User: The target is a DUF1488 family protein from Burkholderiales.

Target sequence: MQFEECTEGPFRIYAGAVEAPLGEGYIAALVVRRIDDGTPRGAETFRDESLACGYRWGTARDAQFYAMRRARQIINRELSTNP

Starting nanobody, numbered sequentially: EVQLQASGGGFVQPGGSLRLSCAASGSILLLFGVGWFRQAPGKEREFVSAISFGSSSTSYYADSVKGRFTISRDNSKNTVYLQMNSLRAEDTATYYCAPWSSSYGGPFSGYWGQGTQVTVSS

Modelled complex:
């Protein structure tokens, strides 16, 4: 599973896995930006490069899957409060 | 899929210089740092240098290259450079660049391209 870069509605999602030192698995990382404000880069809505308090996933795929699931939760909450 | 492209390798004599380039086709370099790694045949991939993203970026170097290598970023070209001076035979390796998390100090998985060969020999 490669780094996920995709658009969902007015949001751009950057979700991936960081290699932990000593081969101790992978750390889930997430950045979400809102791109409907007319700026070239949008505005950063969320950033955490050590999701789940730095939990170590056994594969990059599992870390990336968690990051994507978290991204959708964040987007749904953001749309509910700032449509 | 975002891919980083390393280039600028070649053959050089000991004491010589090369400049490597790491260019991205997407926005990844605007959001994350870049790390340089190298691997010689039969050896593990090792960290060389990294630069964090942002206006107050910080540069990092492995002890074996401090004072000889300089990492820099050109935001207008979406490119990171590794200037390698005073090259030694032990610097011979394939050099790779990858997006790099400054929060944890490690590379993002899945971004290793083909790399660029650096050979230092008489």
């Amino acid at each position: 599973m490669q780094f996920e870069e995709c658009t969902e509605g007015p949001f751009r999602i950057y979700a991936g896995a960081v290699e932990a030192p000593l081969g101790e698995g992978y750390i889930a990382a997430l950045v979400v930006r809102r791109i409907d404000d007319g700026t070239p880069r949008g505005a950063e809505t969320f950033r955490d490069e050590s999701l789940a308090c730095g939990y170590r996933w056994g594969t990059a795929r599992d870390a990336q899957f968690y990051a994507m699931r978290r991204a959708r939760q964040i987007i749904n909450r953001e749309l509910s409060t700032n449509p | 899929e975002v891919q980083l492209q390393a280039s600028g390798g070649g053959f050089v004599q000991p004491g010589g210089s090369l400049r490597l380039s790491c260019a991205a086709s997407g926005s990844i370099l605007l959001l994350f740092g870049v790390g340089w790694f190298r691997q010689a045949p039969g050896k593990e991939r090792e960290f060389v240098s990294a630069i964090s993203f942002g206006s107050s970026s910080t540069s990092y170097y492995a002890d074996s290259v401090k004072g000889r290598f300089t990492i820099s970023r050109d935001n207008s070209k979406n490119t990171v450079y590794l200037q390698m001076n005073s090259l030694r035979a032990e610097d011979t390796a394939t050099y790779y660049c990858a997006p790099w998390s400054s929060s944890y100090g490690g590379p993002f998985s899945g971004y290793w391209g083909q790399g660029t060969q650096v050979t230092v020999s008489s």

All structures and binding effects here are model predictions, not experimental findings.

Would Y104T be expected to raise or lower binding?

Expert: Raise it greatly, the prediction suggests. In the binder's CDR3, Tyr104 rests against the target's Val18, Ala20, Pro21 and Ile27 and hydrogen-bonds to Arg56. The smaller Thr104 keeps only Ile27, while binder Tyr111 gains contact with target Gln2. The lost contacts don't explain the gain, though a bulky ring may hinder seating elsewhere. This becomes the current lead.

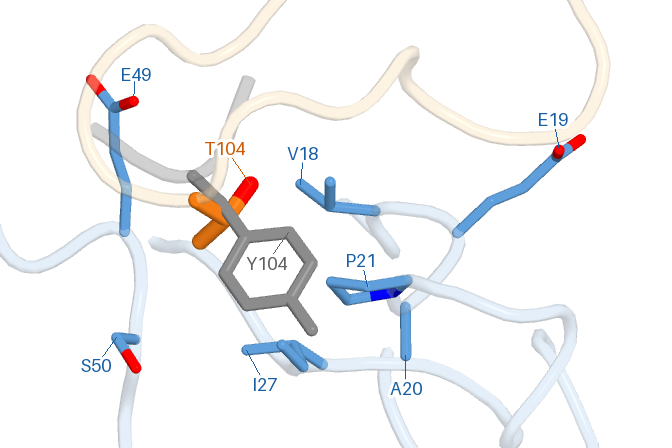
Y104T near target Val18, Pro21 and Ile27, with the old side chain gray, the new one orange and target residues blue. In every panel, a dashed line is a polar contact in that particular model; the description keeps to bonds found in a majority of the models.

User: How does P107W/F108A/S109W alter recognition of the target?

Expert: Predicted recognition worsens sharply, with no reliable binding mode. In CDR3, Pro107 and Ser109 make backbone hydrogen bonds to the target's strand at Glu19 and Ala17, while Phe108 covers target Phe3, Gly16, Val18 and Ala29. Removing that ring and flanking it with tryptophans plausibly disrupts the pairing.

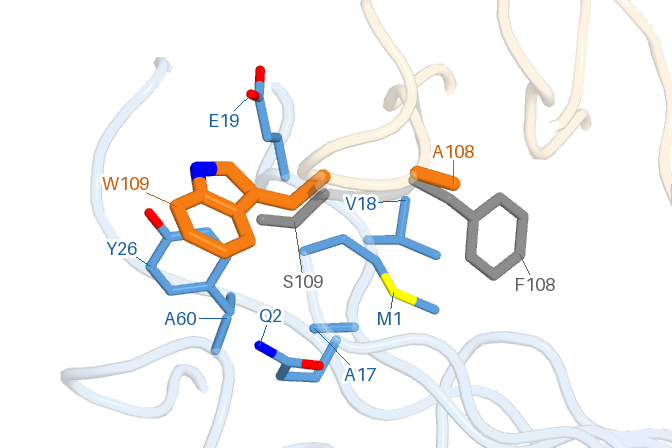
S109W and F108A near target Ala17, Val18, Glu19 and Tyr26.

User: Which is predicted to bind more strongly, L30S/L31F/P107G or the current lead?

Expert: The lead, by a wide predicted margin. In CDR1, Ser30 hydrogen-bonds to target Arg41 where leucine packed, and Phe31 adds Arg41 to its target neighbours Tyr14, Arg33 and Arg47. Gly107 keeps the backbone bond to target Glu19 but loses proline's packing. These modest shifts don't clearly explain the drop.

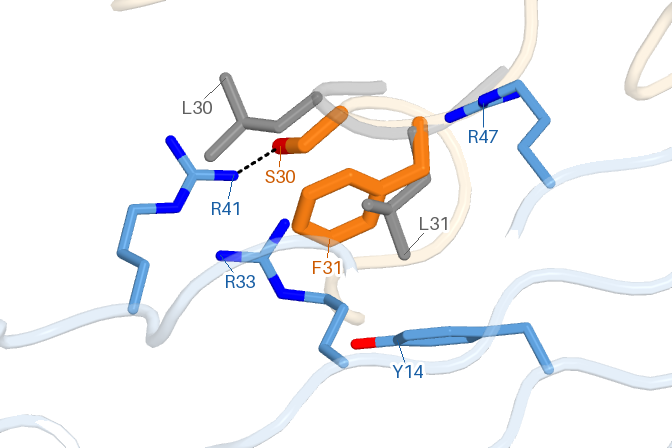
L31F and L30S near target Tyr14, Arg33, Arg41 and Arg47.

User: Is S101H predicted to raise or lower binding?

Expert: Lower it steeply, according to the prediction. CDR3's Ser101 touches target Val18 and hydrogen-bonds to Glu49. With histidine, no convincing complex emerges, suggesting too little room for a ring.

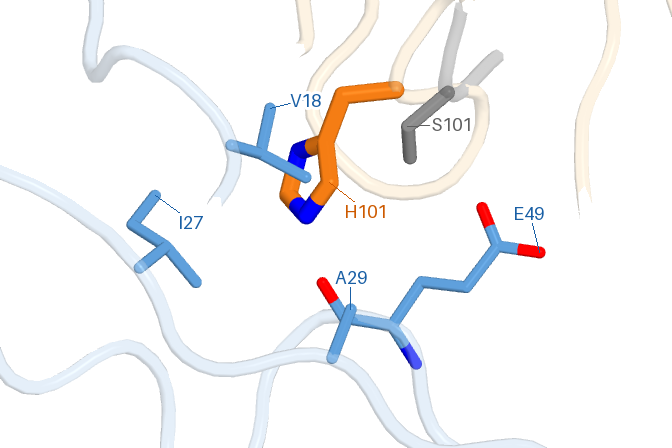
S101H overlaid on the lead's pose, near target Val18 and Glu49.

User: What does G110I do to recognition?

Expert: Modelled recognition is much worse. CDR3's Gly110 only grazes target Met1 and Gln2, and isoleucine merely brushes Met1 and Glu19. Meanwhile, binder Thr104 loses target Ile27, and Tyr111 loses Gln2. A branched side chain may distort a loop that relies on glycine's flexibility.

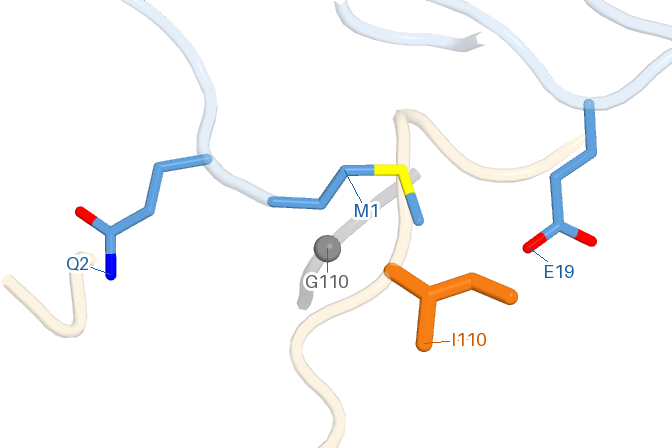
G110I near target Met1, Gln2 and Glu19.

User: How does I28K rank against the current lead?

Expert: The lead is predicted to bind far more strongly, and the variant has no dependable placement. CDR1's Ile28 lies against target Phe3, a hydrophobic contact that charged lysine probably replaces poorly.

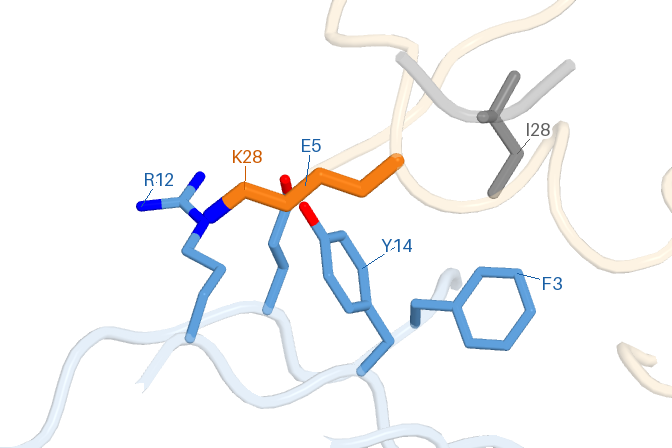
I28K overlaid on the lead's pose, near target Phe3 and Tyr14.

User: Would L31D/T104G/G110E be expected to raise or lower binding?

Expert: It is expected to lower it greatly, and the docking becomes uncertain. Binder Leu31 loses the hydrophobic side chain that meets target Tyr14 and Arg33, Thr104 loses the one touching Ile27, and Gly110 becomes large and charged. Any of these could contribute.

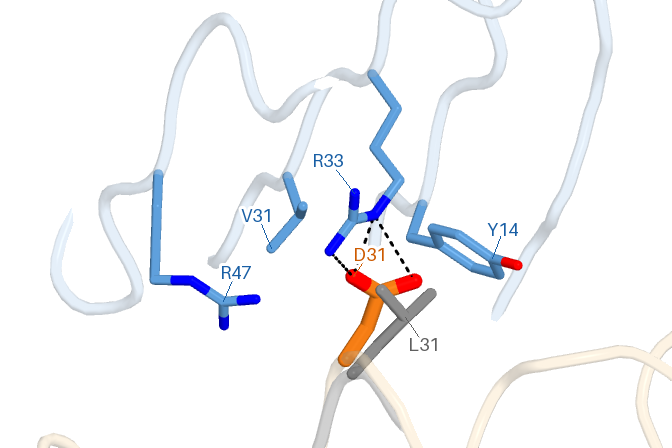
L31D near target Tyr14, Arg33 and Arg47.

User: How does L29F/T104Y/P107G alter recognition?

Expert: It worsens greatly in the prediction, leaving no trustworthy pose. CDR1's Leu29 has no steady target contact, while binder Thr104 touches target Ile27 and Pro107 touches Glu19. Restoring Tyr104 reverses the first step's gain and is a plausible cause, but this step doesn't isolate it.

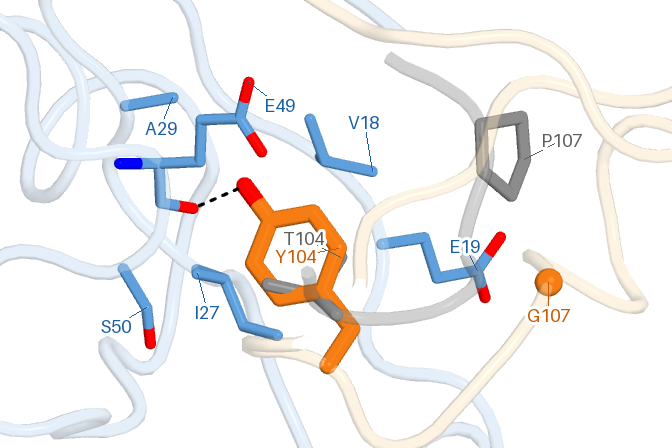
T104Y and P107G near target Val18, Glu19 and Ile27.

User: Which is expected to bind more strongly, G110D or the current lead?

Expert: The lead is expected to be far stronger, and the variant finds no clear binding mode. Binder Gly110 hardly meets target Met1 and Gln2, yet both isoleucine and aspartate fare badly there. That points to a need for space or backbone freedom.

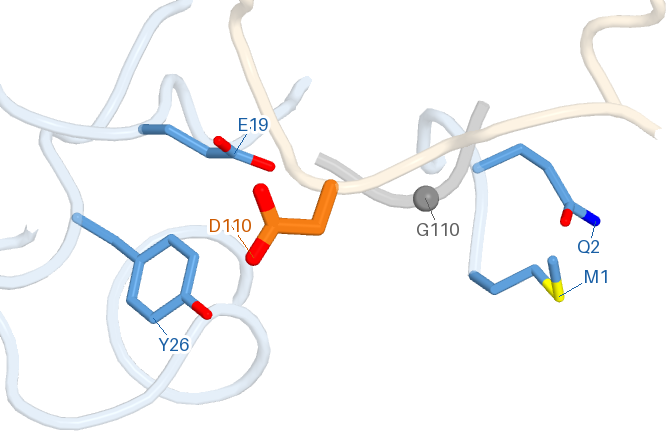
G110D overlaid on the lead's pose, near target Met1, Gln2 and Glu19.

User: Is S103P/S109D/Y111W expected to raise or lower binding?

Expert: Predicted binding falls sharply, with no settled complex. In CDR3, Ser103 skims target Glu49, Ser109 sits against Ala17 and Tyr26, and Tyr111 contacts Gln2 and Phe3. Proline could constrain the loop, aspartate brings charge to the strand pairing, and tryptophan adds bulk, but their effects can't be separated.

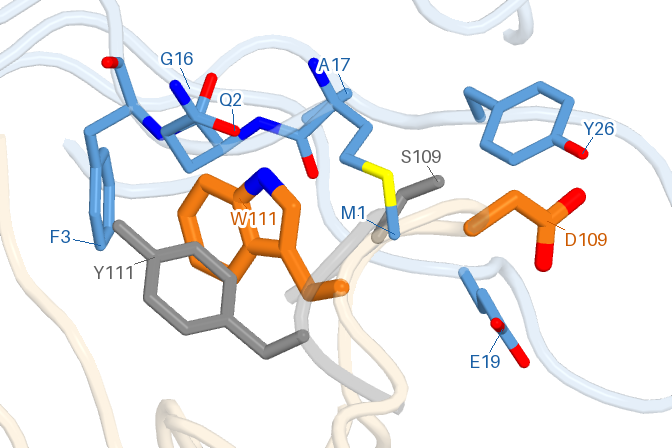
S109D and Y111W overlaid on the lead's pose, near target Phe3, Ala17 and Tyr26.

User: How does L31I/F32L/S101G change recognition?

Expert: Computed recognition deteriorates badly, and the binder can't be placed reliably. CDR1's Phe32 spans target Phe3, Tyr14, Val31 and Glu49, which leucine may cover less well. Gly101 lacks serine's hydroxyl for bonding to target Glu49, and Ile31 reshapes the side chain facing Tyr14 and Arg33.

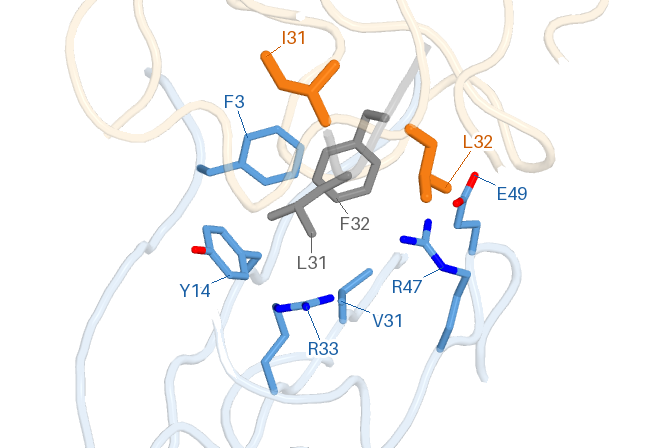
F32L and L31I overlaid on the lead's pose, near target Phe3, Tyr14 and Val31.

User: Rank L30I/T104V/F108L against the current lead.

Expert: The lead is predicted to be much stronger, and the variant's position is unresolved. The edits look conservative, but they alter the residues meeting target Arg41, Ile27 and the patch around Phe3 and Val18. Losing binder Phe108's broad ring is one possible cause.

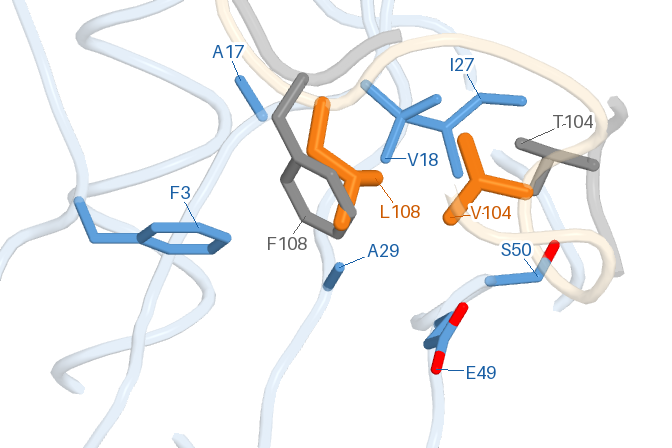
F108L and T104V overlaid on the lead's pose, near target Phe3, Val18 and Ile27.

User: Is L31I/F108D/Y111R predicted to raise or lower binding?

Expert: Lower it greatly, by the prediction, with no credible pose. Binder Phe108 and Tyr111 both rest on target Phe3, so making them charged probably strips that hydrophobic patch of its partners. Ile31, facing target Tyr14 and Arg33, may also contribute.

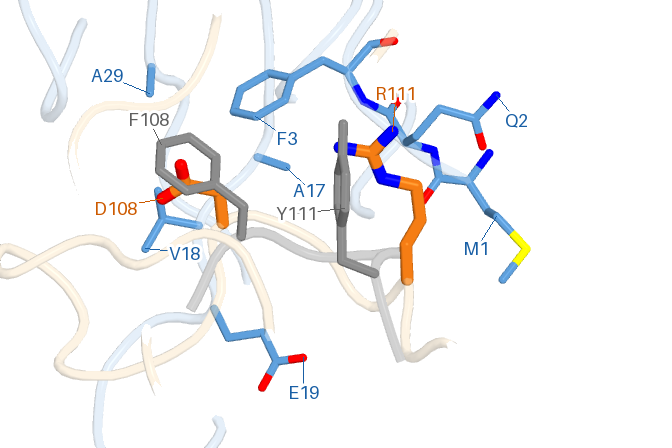
F108D and Y111R overlaid on the lead's pose, near target Phe3, Val18 and Ala29.

User: How does L31F/P107G/F108Y alter recognition?

Expert: Predicted recognition improves, and this becomes the current lead. Binder Tyr108 keeps phenylalanine's contacts, reaches target Gln2 and hydrogen-bonds to Glu49. Phe31 retains target Arg33 and the backbone bond to Arg47 but loses Tyr14, and Gly107 keeps its backbone bond to Glu19. Binder Gln3 also bonds to target Glu5, and Pro99 meets Gln2.

L31F and P107G fared poorly alongside L30S, so Tyr108's hydroxyl is an appealing explanation, though no step tests it alone.

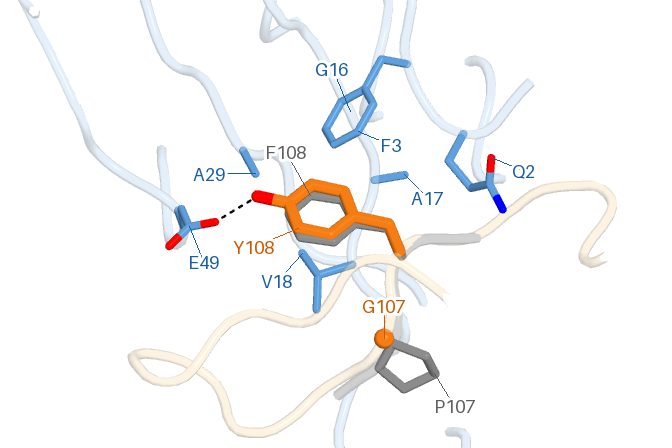
F108Y and P107G near target Phe3, Val18, Ala29 and Glu49.

User: Which is predicted to bind more strongly, F31L/T104F/G107P or the current lead?

Expert: The lead, by a large computed margin. Binder Leu31 regains target Tyr14, Pro107 packs against Glu19, and Phe104 covers Val18, Ala20, Pro21 and Ile27. However, binder Pro99 loses target Gln2 and Phe3, and Tyr108 loses Gln2. A ring at 104 may shift the loop, although the two reversions could also matter.

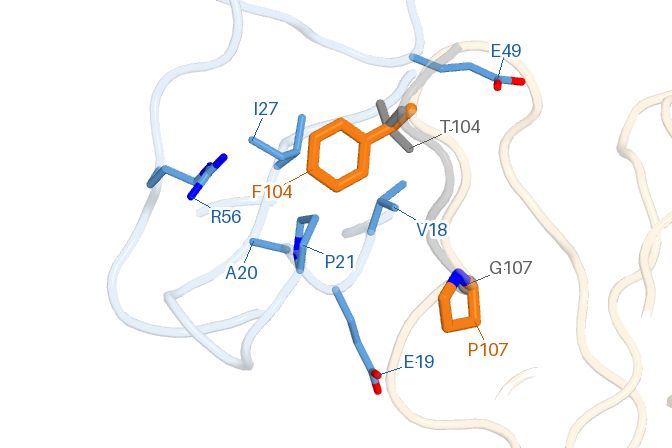
T104F and G107P near target Val18, Glu19, Pro21 and Ile27.

User: Would T104Y alone be expected to raise or lower binding?

Expert: It is predicted to lower it greatly. Binder Tyr104 presses on target Pro21, Ile27 and Ser50, which threonine only grazes, and Phe31 gains Arg41. Yet binder Gln3 loses its bond to target Glu5, and Pro99 again loses Gln2 and Phe3. This supports the inference that bulk at 104 costs fit elsewhere.

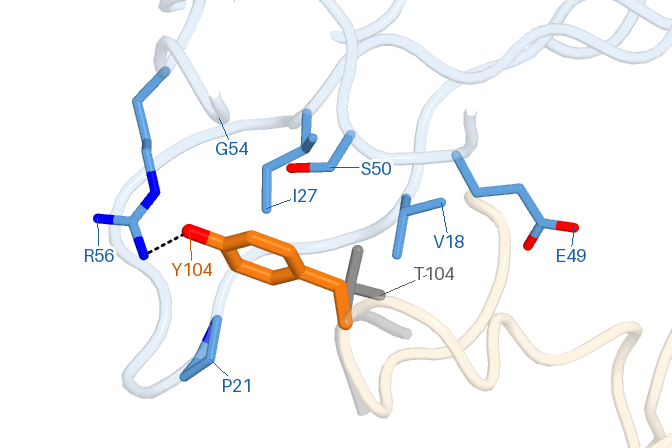
T104Y near target Pro21, Ile27 and Ser50.

User: How does S109A affect recognition?

Expert: Predicted recognition is essentially unchanged, so the lead stays. Binder Ala109 loses serine's packing against target Ala17 but keeps the backbone bond to it and the contact with Tyr26. Elsewhere, binder Trp112 gains a bond to target Glu19, Gln3 loses its bond to Glu5, and contacts around target Gln2 reshuffle. The hydroxyl appears dispensable.

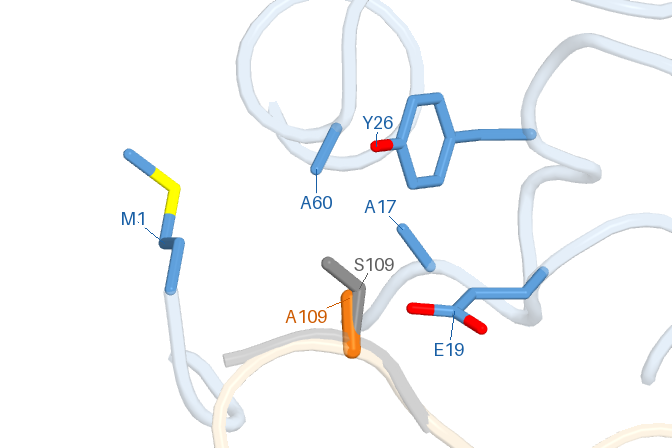
S109A near target Ala17 and Tyr26.

User: Rank L30E/S109A/Y111F against the current lead.

Expert: The variant is predicted to bind more strongly and becomes the lead. Binder Glu30 keeps leucine's packing against target Arg41 and adds a salt bridge. Phe111 rests on target Phe3, whereas Tyr111 made a backbone bond to Gln2, and Ala109 preserves the strand pairing. Binder Val2 gains target Phe3 and Glu5, and Ile28 gains Tyr14, while some contacts with Gln2 and the bond to Glu5 go. Since S109A alone is neutral, the gain probably involves Glu30, Phe111 or both.

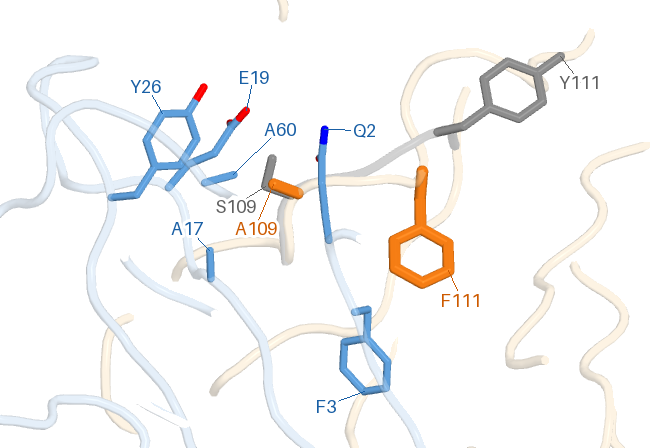
S109A and Y111F near target Phe3, Ala17 and Tyr26.

User: Which design is best overall, and what does this target want?

Expert: The best carries L30E/L31F/Y104T/P107G/F108Y/S109A/Y111F. It has a confidently modelled interface and is predicted to bind far better than the start.

Final sequence: EVQLQASGGGFVQPGGSLRLSCAASGSILEFFGVGWFRQAPGKEREFVSAISFGSSSTSYYADSVKGRFTISRDNSKNTVYLQMNSLRAEDTATYYCAPWSSSTGGGYAGFWGQGTQVTVSS

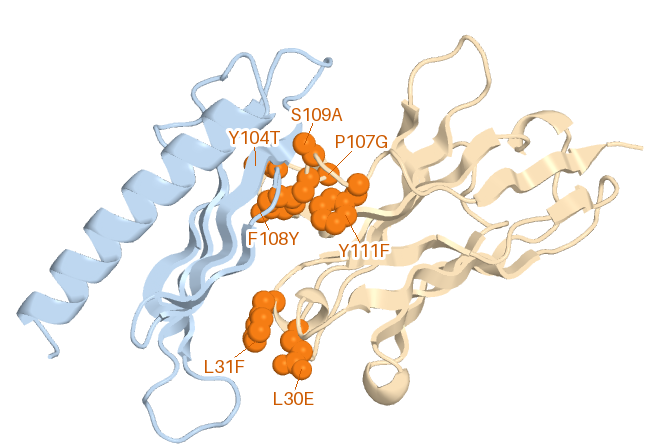
The final complex, with the target pale blue, the binder pale orange and side chains that differ from the start as orange spheres.

The predictions favor a CDR3 whose backbone pairs with the target's strand at Ala17 and Glu19, with glycine at binder position 107 and serine or alanine at 109. Between them, an aromatic at 108 covers target Phe3, Gly16, Val18 and Ala29, and tyrosine also bonds to Glu49. Binder Ile28, Phe32 and Phe111 complete the hydrophobic cover over target Phe3.

Around this core, the favored design matches polar groups: binder Glu30 with target Arg41, Ser101 with Glu49, and framework Arg45 and Trp112 with Glu19. Binder Phe31 lies against target Tyr14 and Arg33, with its backbone bonded to Arg47.

The predictions favor keeping Ser101, Thr104 and Gly110 compact. They argue against rings at 101 or 104, added side chains at 110 and lysine at 28. Replacing the aromatics at 32, 108 or 111 with aliphatic or charged residues also looks unfavorable, though that evidence comes only from combined edits.